Researcher: The target is a YciI family protein from Bacteroidota: MKEFMLLIRTQGDHLAELSPEQQQQHLKKVMTYMGGLMQSGKLNSAQPLDMEGVIISGAAGKLKDGPFNETKEVIAGYFLVQANSLEEAIQIAKENPVFEDGTGARIEVRPIKVMEGING

The starting design is a minibinder: SEITKEEFIKELRKIFYEYLKERFGDDIELEDEDGNVIYTKDPKIGERLKNIIEGPANFLASLYFKNQ

Here is the predicted structure of the unmutated complex.
Amino acid sequence: MKEFMLLIRTQGDHLAELSPEQQQQHLKKVMTYMGGLMQSGKLNSAQPLDMEGVIISGAAGKLKDGPFNETKEVIAGYFLVQANSLEEAIQIAKENPVFEDGTGARIEVRPIKVMEGING
Amino acid sequence: SEITKEEFIKELRKIFYEYLKERFGDDIELEDEDGNVIYTKDPKIGERLKNIIEGPANFLASLYFKNQ
């Protein structure tokens, strides 16, 4: 199996407009999603990310920090998953409950680069 | 009635541990005598299992306590 990063990109706080009941239902769906991946050996890690952050850019001697969004899109969290192919990783991403909220979410699916003697 | 964040995470660890115990058998443990979270006697495997359990538990806690 290969490792893939799933970056969960949302328009601000994607849960803020949901009722408490809808948030509870979302939590249950995420729990089921994670549990299924865990049982099948496909979940290596997941972490939530805070909304706050900065982007550091430029070159050595001219680095800048600035506001992190020109589009208000943020990375709300990530999943590290194992899958046998990019196609499988894409299917795992499509099953994420974040798409059921109507929030304009996007998931960026990136294979983790395999490097000799580092991630073997 | 009202569950604390620590109690919520502890219950999630237990649930996730049971999912993983079927795959890893007796090579994994959830807690030591002092209640410290441990996952295995092998540090390399233990670090990986800790990430599989703690990250998702923290993720769910962040969703649950957002309304608190």
């Amino acid at each position: 199996m290969k490792e893939f990063m799933l970056l969960i990109r949302t328009q601000g706080d994607h849960l803020a407009e949901l009722s408490p009941e809808q948030q509870q239902q979302h939590l249950k769906k995420v729990m089921t999603y994670m549990g299924g991946l865990m049982q099948s050996g496909k979940l290596n890690s997941a972490q939530p990310l805070d909304m706050e952050g900065v982007i550091i850019s430029g070159a050595a001697g001219k680095l800048k920090d600035g506001p992190f969004n020109e589009t208000k899109e943020v990375i709300a969290g990530y999943f590290l998953v194992q899958a046998n192919s990019l196609e499988e990783a894409i299917q795992i991403a499509k099953e994420n409950p974040v798409f059921e909220d109507g929030t304009g979410a996007r998931i960026e699916v990136r294979p983790i680069k395999v490097m000799e003697g580092i991630n073997g | 009635s009202e569950i604390t964040k620590e109690e919520f995470i502890k219950e999630l660890r237990k649930i996730f541990y049971e999912y993983l115990k079927e795959r890893f058998g007796d090579d994994i443990e959830l807690e030591d005598e002092d209640g410290n979270v441990i996952y295995t006697k092998d540090p390399k495997i233990g670090e990986r299992l800790k990430n599989i359990i703690e990250g998702p538990a923290n993720f769910l806690a962040s969703l649950y306590f957002k309304n608190q």

Modeller: All structures and binding effects here are predictions from evaluating computer-generated interfaces, not measurements.

Researcher: With the starting design as the template, what does F16->I do? F16, in the binder's first helix, touches target M38.

Modeller: Predicted binding is far weaker, and the binder has no reliable placement. Isoleucine is hydrophobic too, so the ring's size and shape probably matter.

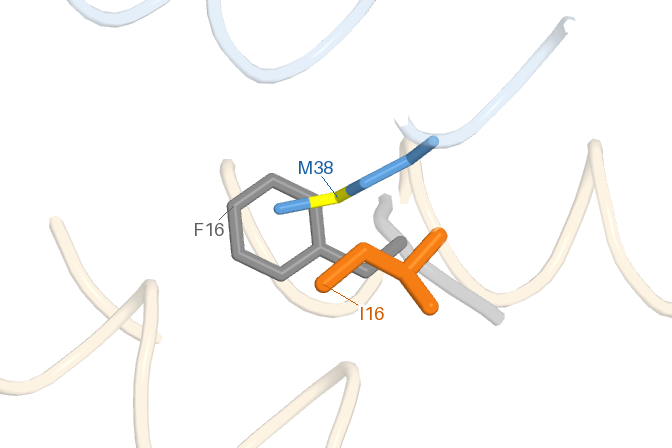
F16->I beside target M38, with the old side chain gray, the new one orange and target residues blue. In every panel, a dashed line is a polar contact in that particular model; the text follows the consensus of the predictions, so the two can differ.

Researcher: And F59->A, in the second helix? That ring contacts target M34, A46, Q47, P48, G77 and F79.

Modeller: It ranks worse, again with an uncertain binding position. A methyl group presumably cannot fill the space between the target's helix and strands.

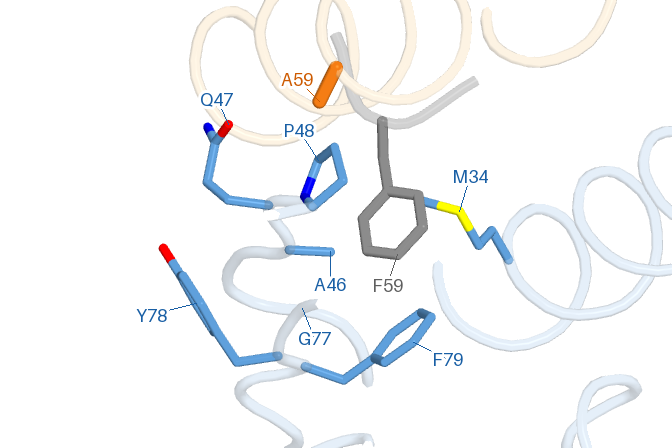
F59->A with target M34, A46, Q47, P48, G77 and F79.

Researcher: K66, in the binder's tail, touches target L15 and forms a salt bridge with D13. What about K66->R?

Modeller: The modelled interaction gets stronger, making this the template. R66 keeps both contacts and reaches target Q23. Binder L63 gains target H26, while F59 loses G77. Arginine's broad, charged tip may span this site better.

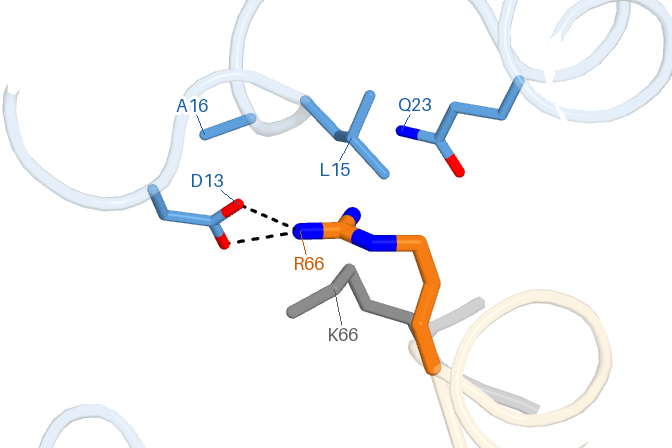
K66->R with target D13, L15, A16 and Q23.

Researcher: Next is N58->M, in the second helix. N58 hydrogen-bonds to target Q47 and rests against P48.

Modeller: The ranking is essentially unchanged, so the template stays. Methionine only grazes P48, suggesting that the hydrogen bond is dispensable.

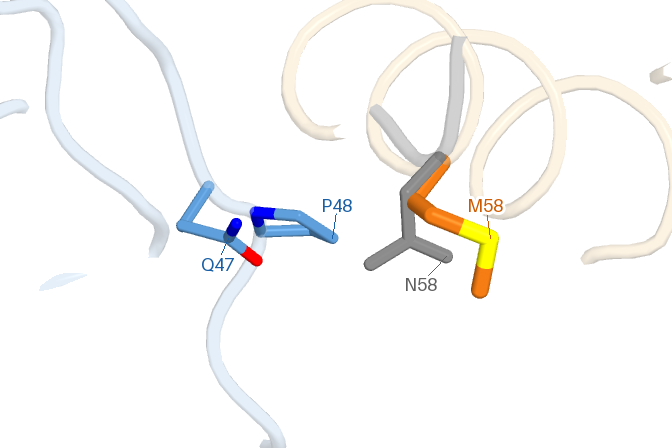
N58->M beside target Q47 and P48.

Researcher: How does N67->S fare? This tail residue hydrogen-bonds to target Q23.

Modeller: It comes out behind in the prediction. The shorter serine still touches Q23 but hydrogen-bonds to target Q24 instead. That exchange doesn't clearly explain the drop.

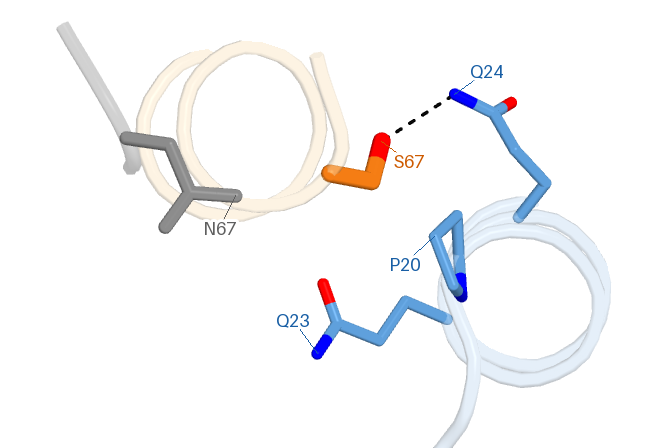
N67->S near target P20, Q23 and Q24, with the old binder overlaid on the new pose.

Researcher: What about S62->G, where the second helix meets target P48?

Modeller: Predicted binding is weaker. Glycine makes no lasting contact, and binder N67 loses its hydrogen bond to target Q23. Glycine's flexibility may also loosen the helix.

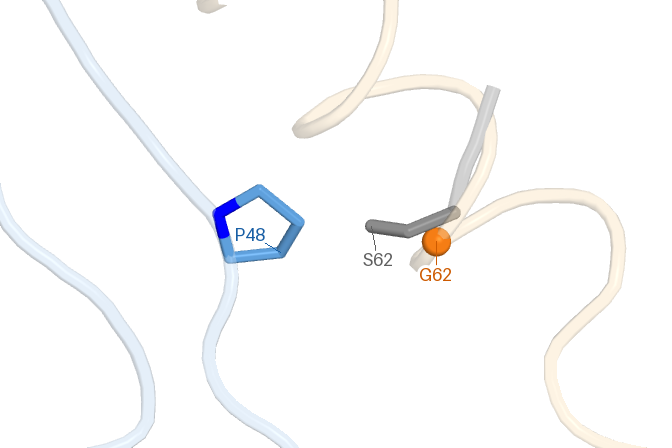
S62->G beside target P48.

Researcher: R66 pairs with target D13 and touches L15 and Q23. What happens with R66->A?

Modeller: The design ranks worse. Alanine holds none of those contacts, although binder L63 now meets target L15. The position seems to need reach and positive charge.

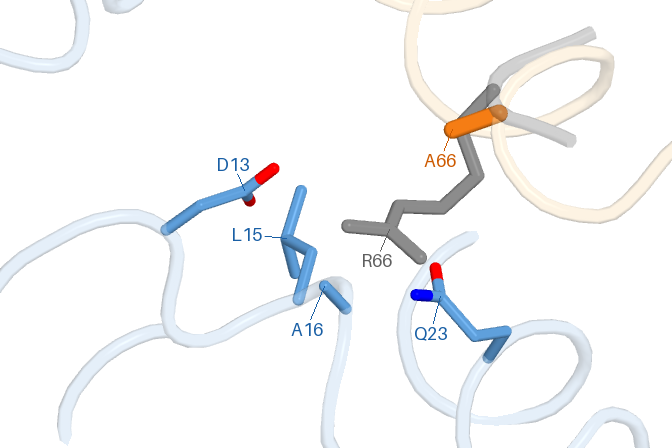
R66->A with target D13, L15, A16 and Q23.

Researcher: P56, in the second helix, lies against target M34, M38, L43 and A46. What does P56->A do?

Modeller: It comes out ahead in the prediction and becomes the template. A56 touches only M34. Binder F16 gains target M31, and binder E22 and R23 engage Q39, while N67 loses its bond to Q23. Alanine restores a backbone hydrogen-bond donor and takes less room, which may let both helices settle better.

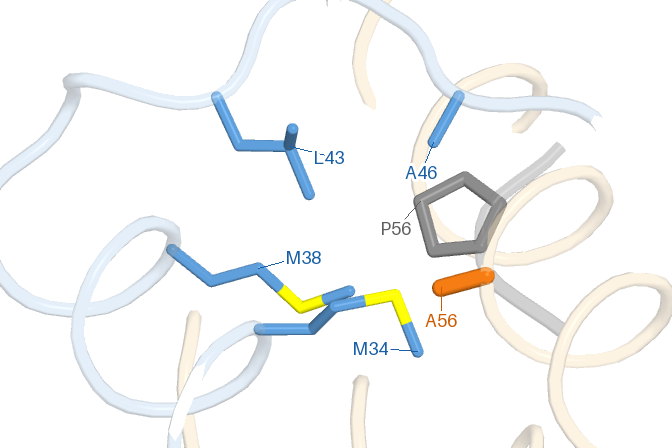
P56->A with target M34, M38, L43 and A46.

Researcher: And R48->T? This second-helix arginine just brushes target N44.

Modeller: The modelled interaction gets weaker. Threonine has no persistent contact, binder R23 loses target S40, and binder N58 loses Q47 and P48. The effect may be indirect, through lost charge or threonine's poor fit in helices.

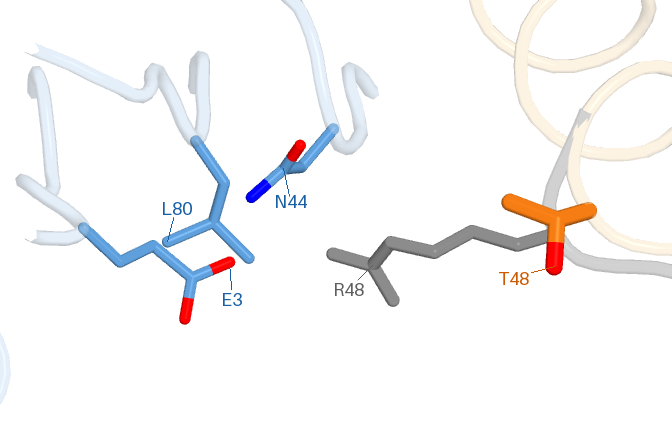
R48->T near target E3, N44 and L80.

Researcher: What about R66->H, replacing the arginine that meets target D13, L15 and Q23?

Modeller: This ranks worse. Histidine hydrogen-bonds to D13 and touches L15 and A16, while binder L63 gains L15 and N67 regains Q23. Being shorter and mostly neutral, histidine probably cannot make up for the salt bridge.

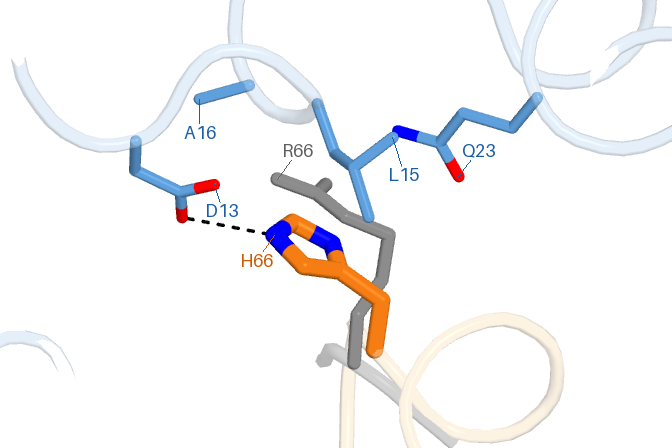
R66->H with target D13, L15, A16 and Q23.

Researcher: E22, in the first helix, touches and hydrogen-bonds to target Q39. How does E22->M do?

Modeller: Predicted binding is stronger, so this is the new template. M22 lies against Q39 without the hydrogen bond. Binder L63 gains target L15 and R66 fits closer to D13, while N58 loses its bond to Q47 and F59 loses A46. Shedding a negative charge may help, though the contacts don't settle it.

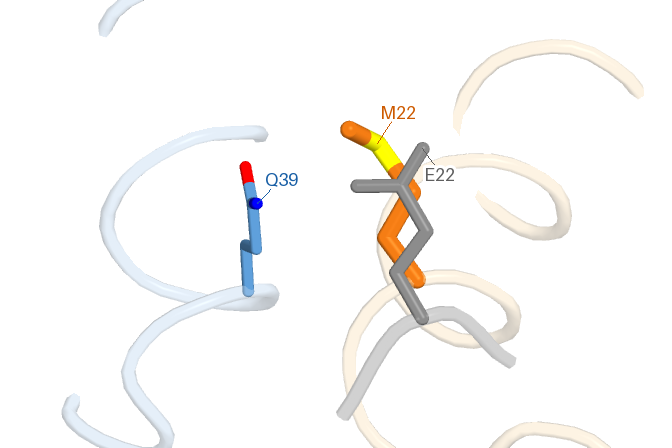
E22->M beside target Q39.

Researcher: Its neighbour R23 touches target Q39, S40 and G41, hydrogen-bonding to the S40 backbone. What about R23->F?

Modeller: It comes out behind in the prediction. The ring meets S40 and G41 but cannot make that bond. Binder Y19, N58 and F59 gain contacts, yet F16 loses target M31, M34 and G35. Arginine may help hold the first helix in place.

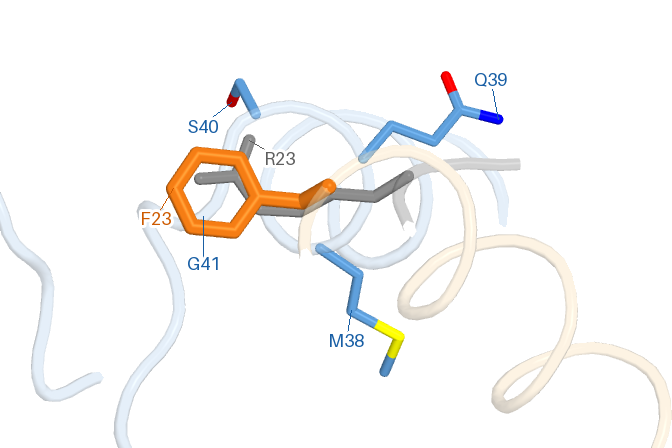
R23->F with target M38, Q39, S40 and G41.

Researcher: M22 rests against target Q39. What does M22->K change?

Modeller: Predicted binding is about the same, and the template keeps methionine. Lysine also touches Q39, suggesting that a long side chain without negative charge is enough.

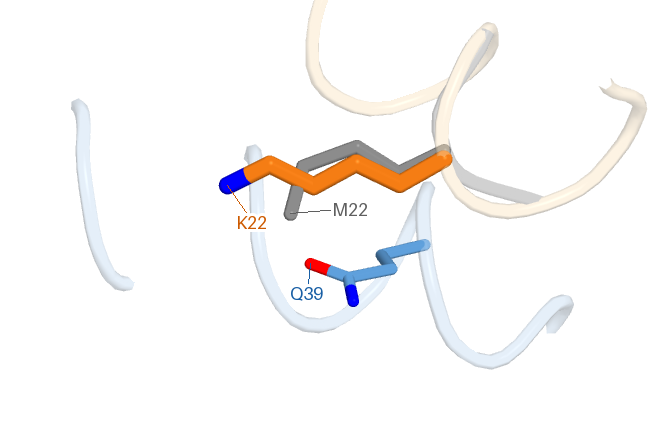
M22->K beside target Q39.

Researcher: And F59->Y? In this template, the ring contacts target M34, Q47, P48, G77 and F79.

Modeller: The design ranks level with the template, which stays. Tyrosine meets the same residues, so the ring appears to do the work while the hydroxyl is tolerated.

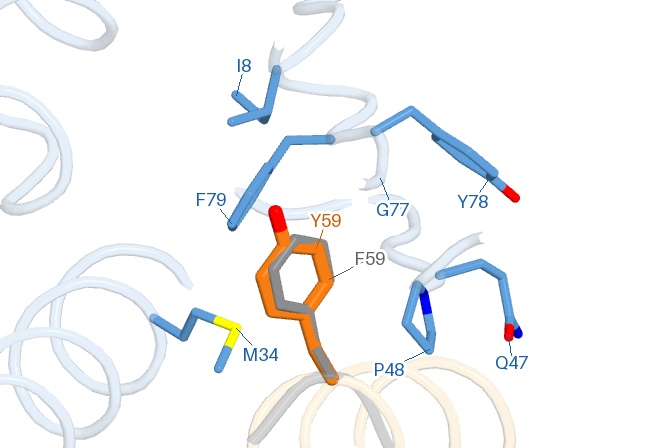
F59->Y with target M34, Q47, P48, G77 and F79.

Researcher: What about Y19->F, where the first helix lies over target G35?

Modeller: The modelled interaction holds steady, and Y19 is retained. Either ring covers the surface that glycine leaves open, so the hydroxyl seems to add little.

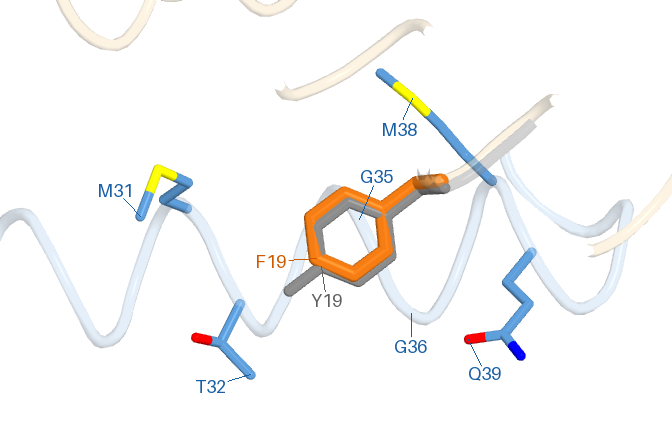
Y19->F near target M31, G35, M38 and Q39.

Researcher: How does R48->K compare, given arginine's faint contact with target N44?

Modeller: It comes out about even in the prediction, so arginine stays. Lysine makes no stable contact either. Its contrast with threonine suggests that positive charge or helix preference matters more than direct contact.

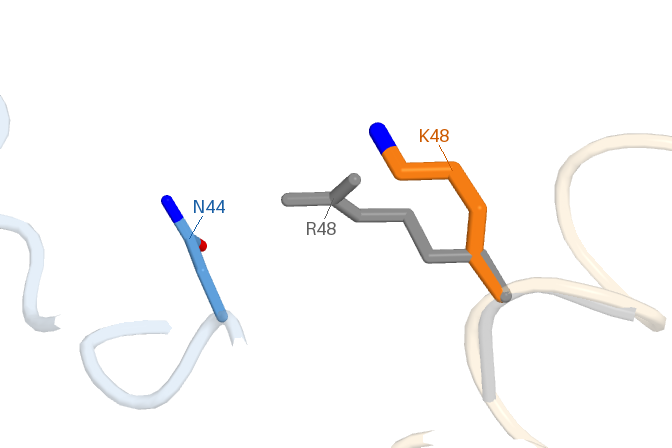
R48->K beside target N44.

Researcher: Which design is best overall?

Modeller: The one combining E22->M/P56->A/K66->R. It ranks far better than the start, with a confidently predicted interface: SEITKEEFIKELRKIFYEYLKMRFGDDIELEDEDGNVIYTKDPKIGERLKNIIEGAANFLASLYFRNQ

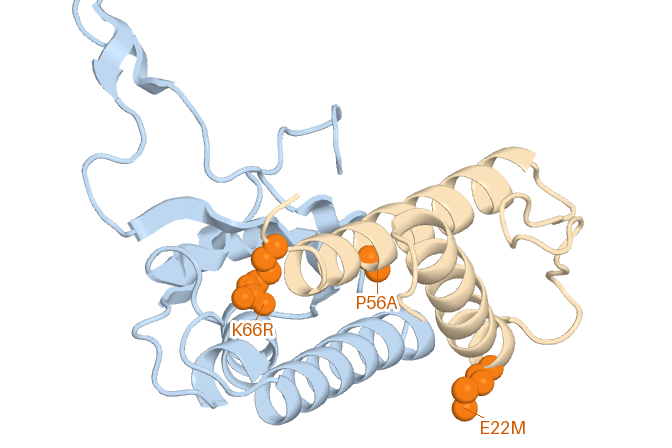
The final complex, with the target pale blue, the binder pale orange and side chains that differ from the start as orange spheres.

Researcher: So what does this target want from a binder?

Modeller: The predictions favor two aromatic anchors: phenylalanine at binder position 16, against target M31, M34, G35 and M38, and phenylalanine or tyrosine at 59, between M34 and the strands. Binder I15, L20, I52, L60, L63 and Y64 extend this largely hydrophobic surface, though their individual contributions are untested.

At the edges, the predictions favor arginine at 66 for target D13 and at 23 for the S40 backbone, with methionine or lysine at 22 beside Q39. Within the second helix, they favor alanine at 56, serine at 62 and arginine or lysine at 48. Position 19 accepts phenylalanine or tyrosine, and 58 accepts asparagine or methionine.

They disfavor shrinking either anchor, losing the positive charge at 66, glutamate at 22, phenylalanine at 23, serine at 67, and the poor helix formers threonine at 48, proline at 56 and glycine at 62.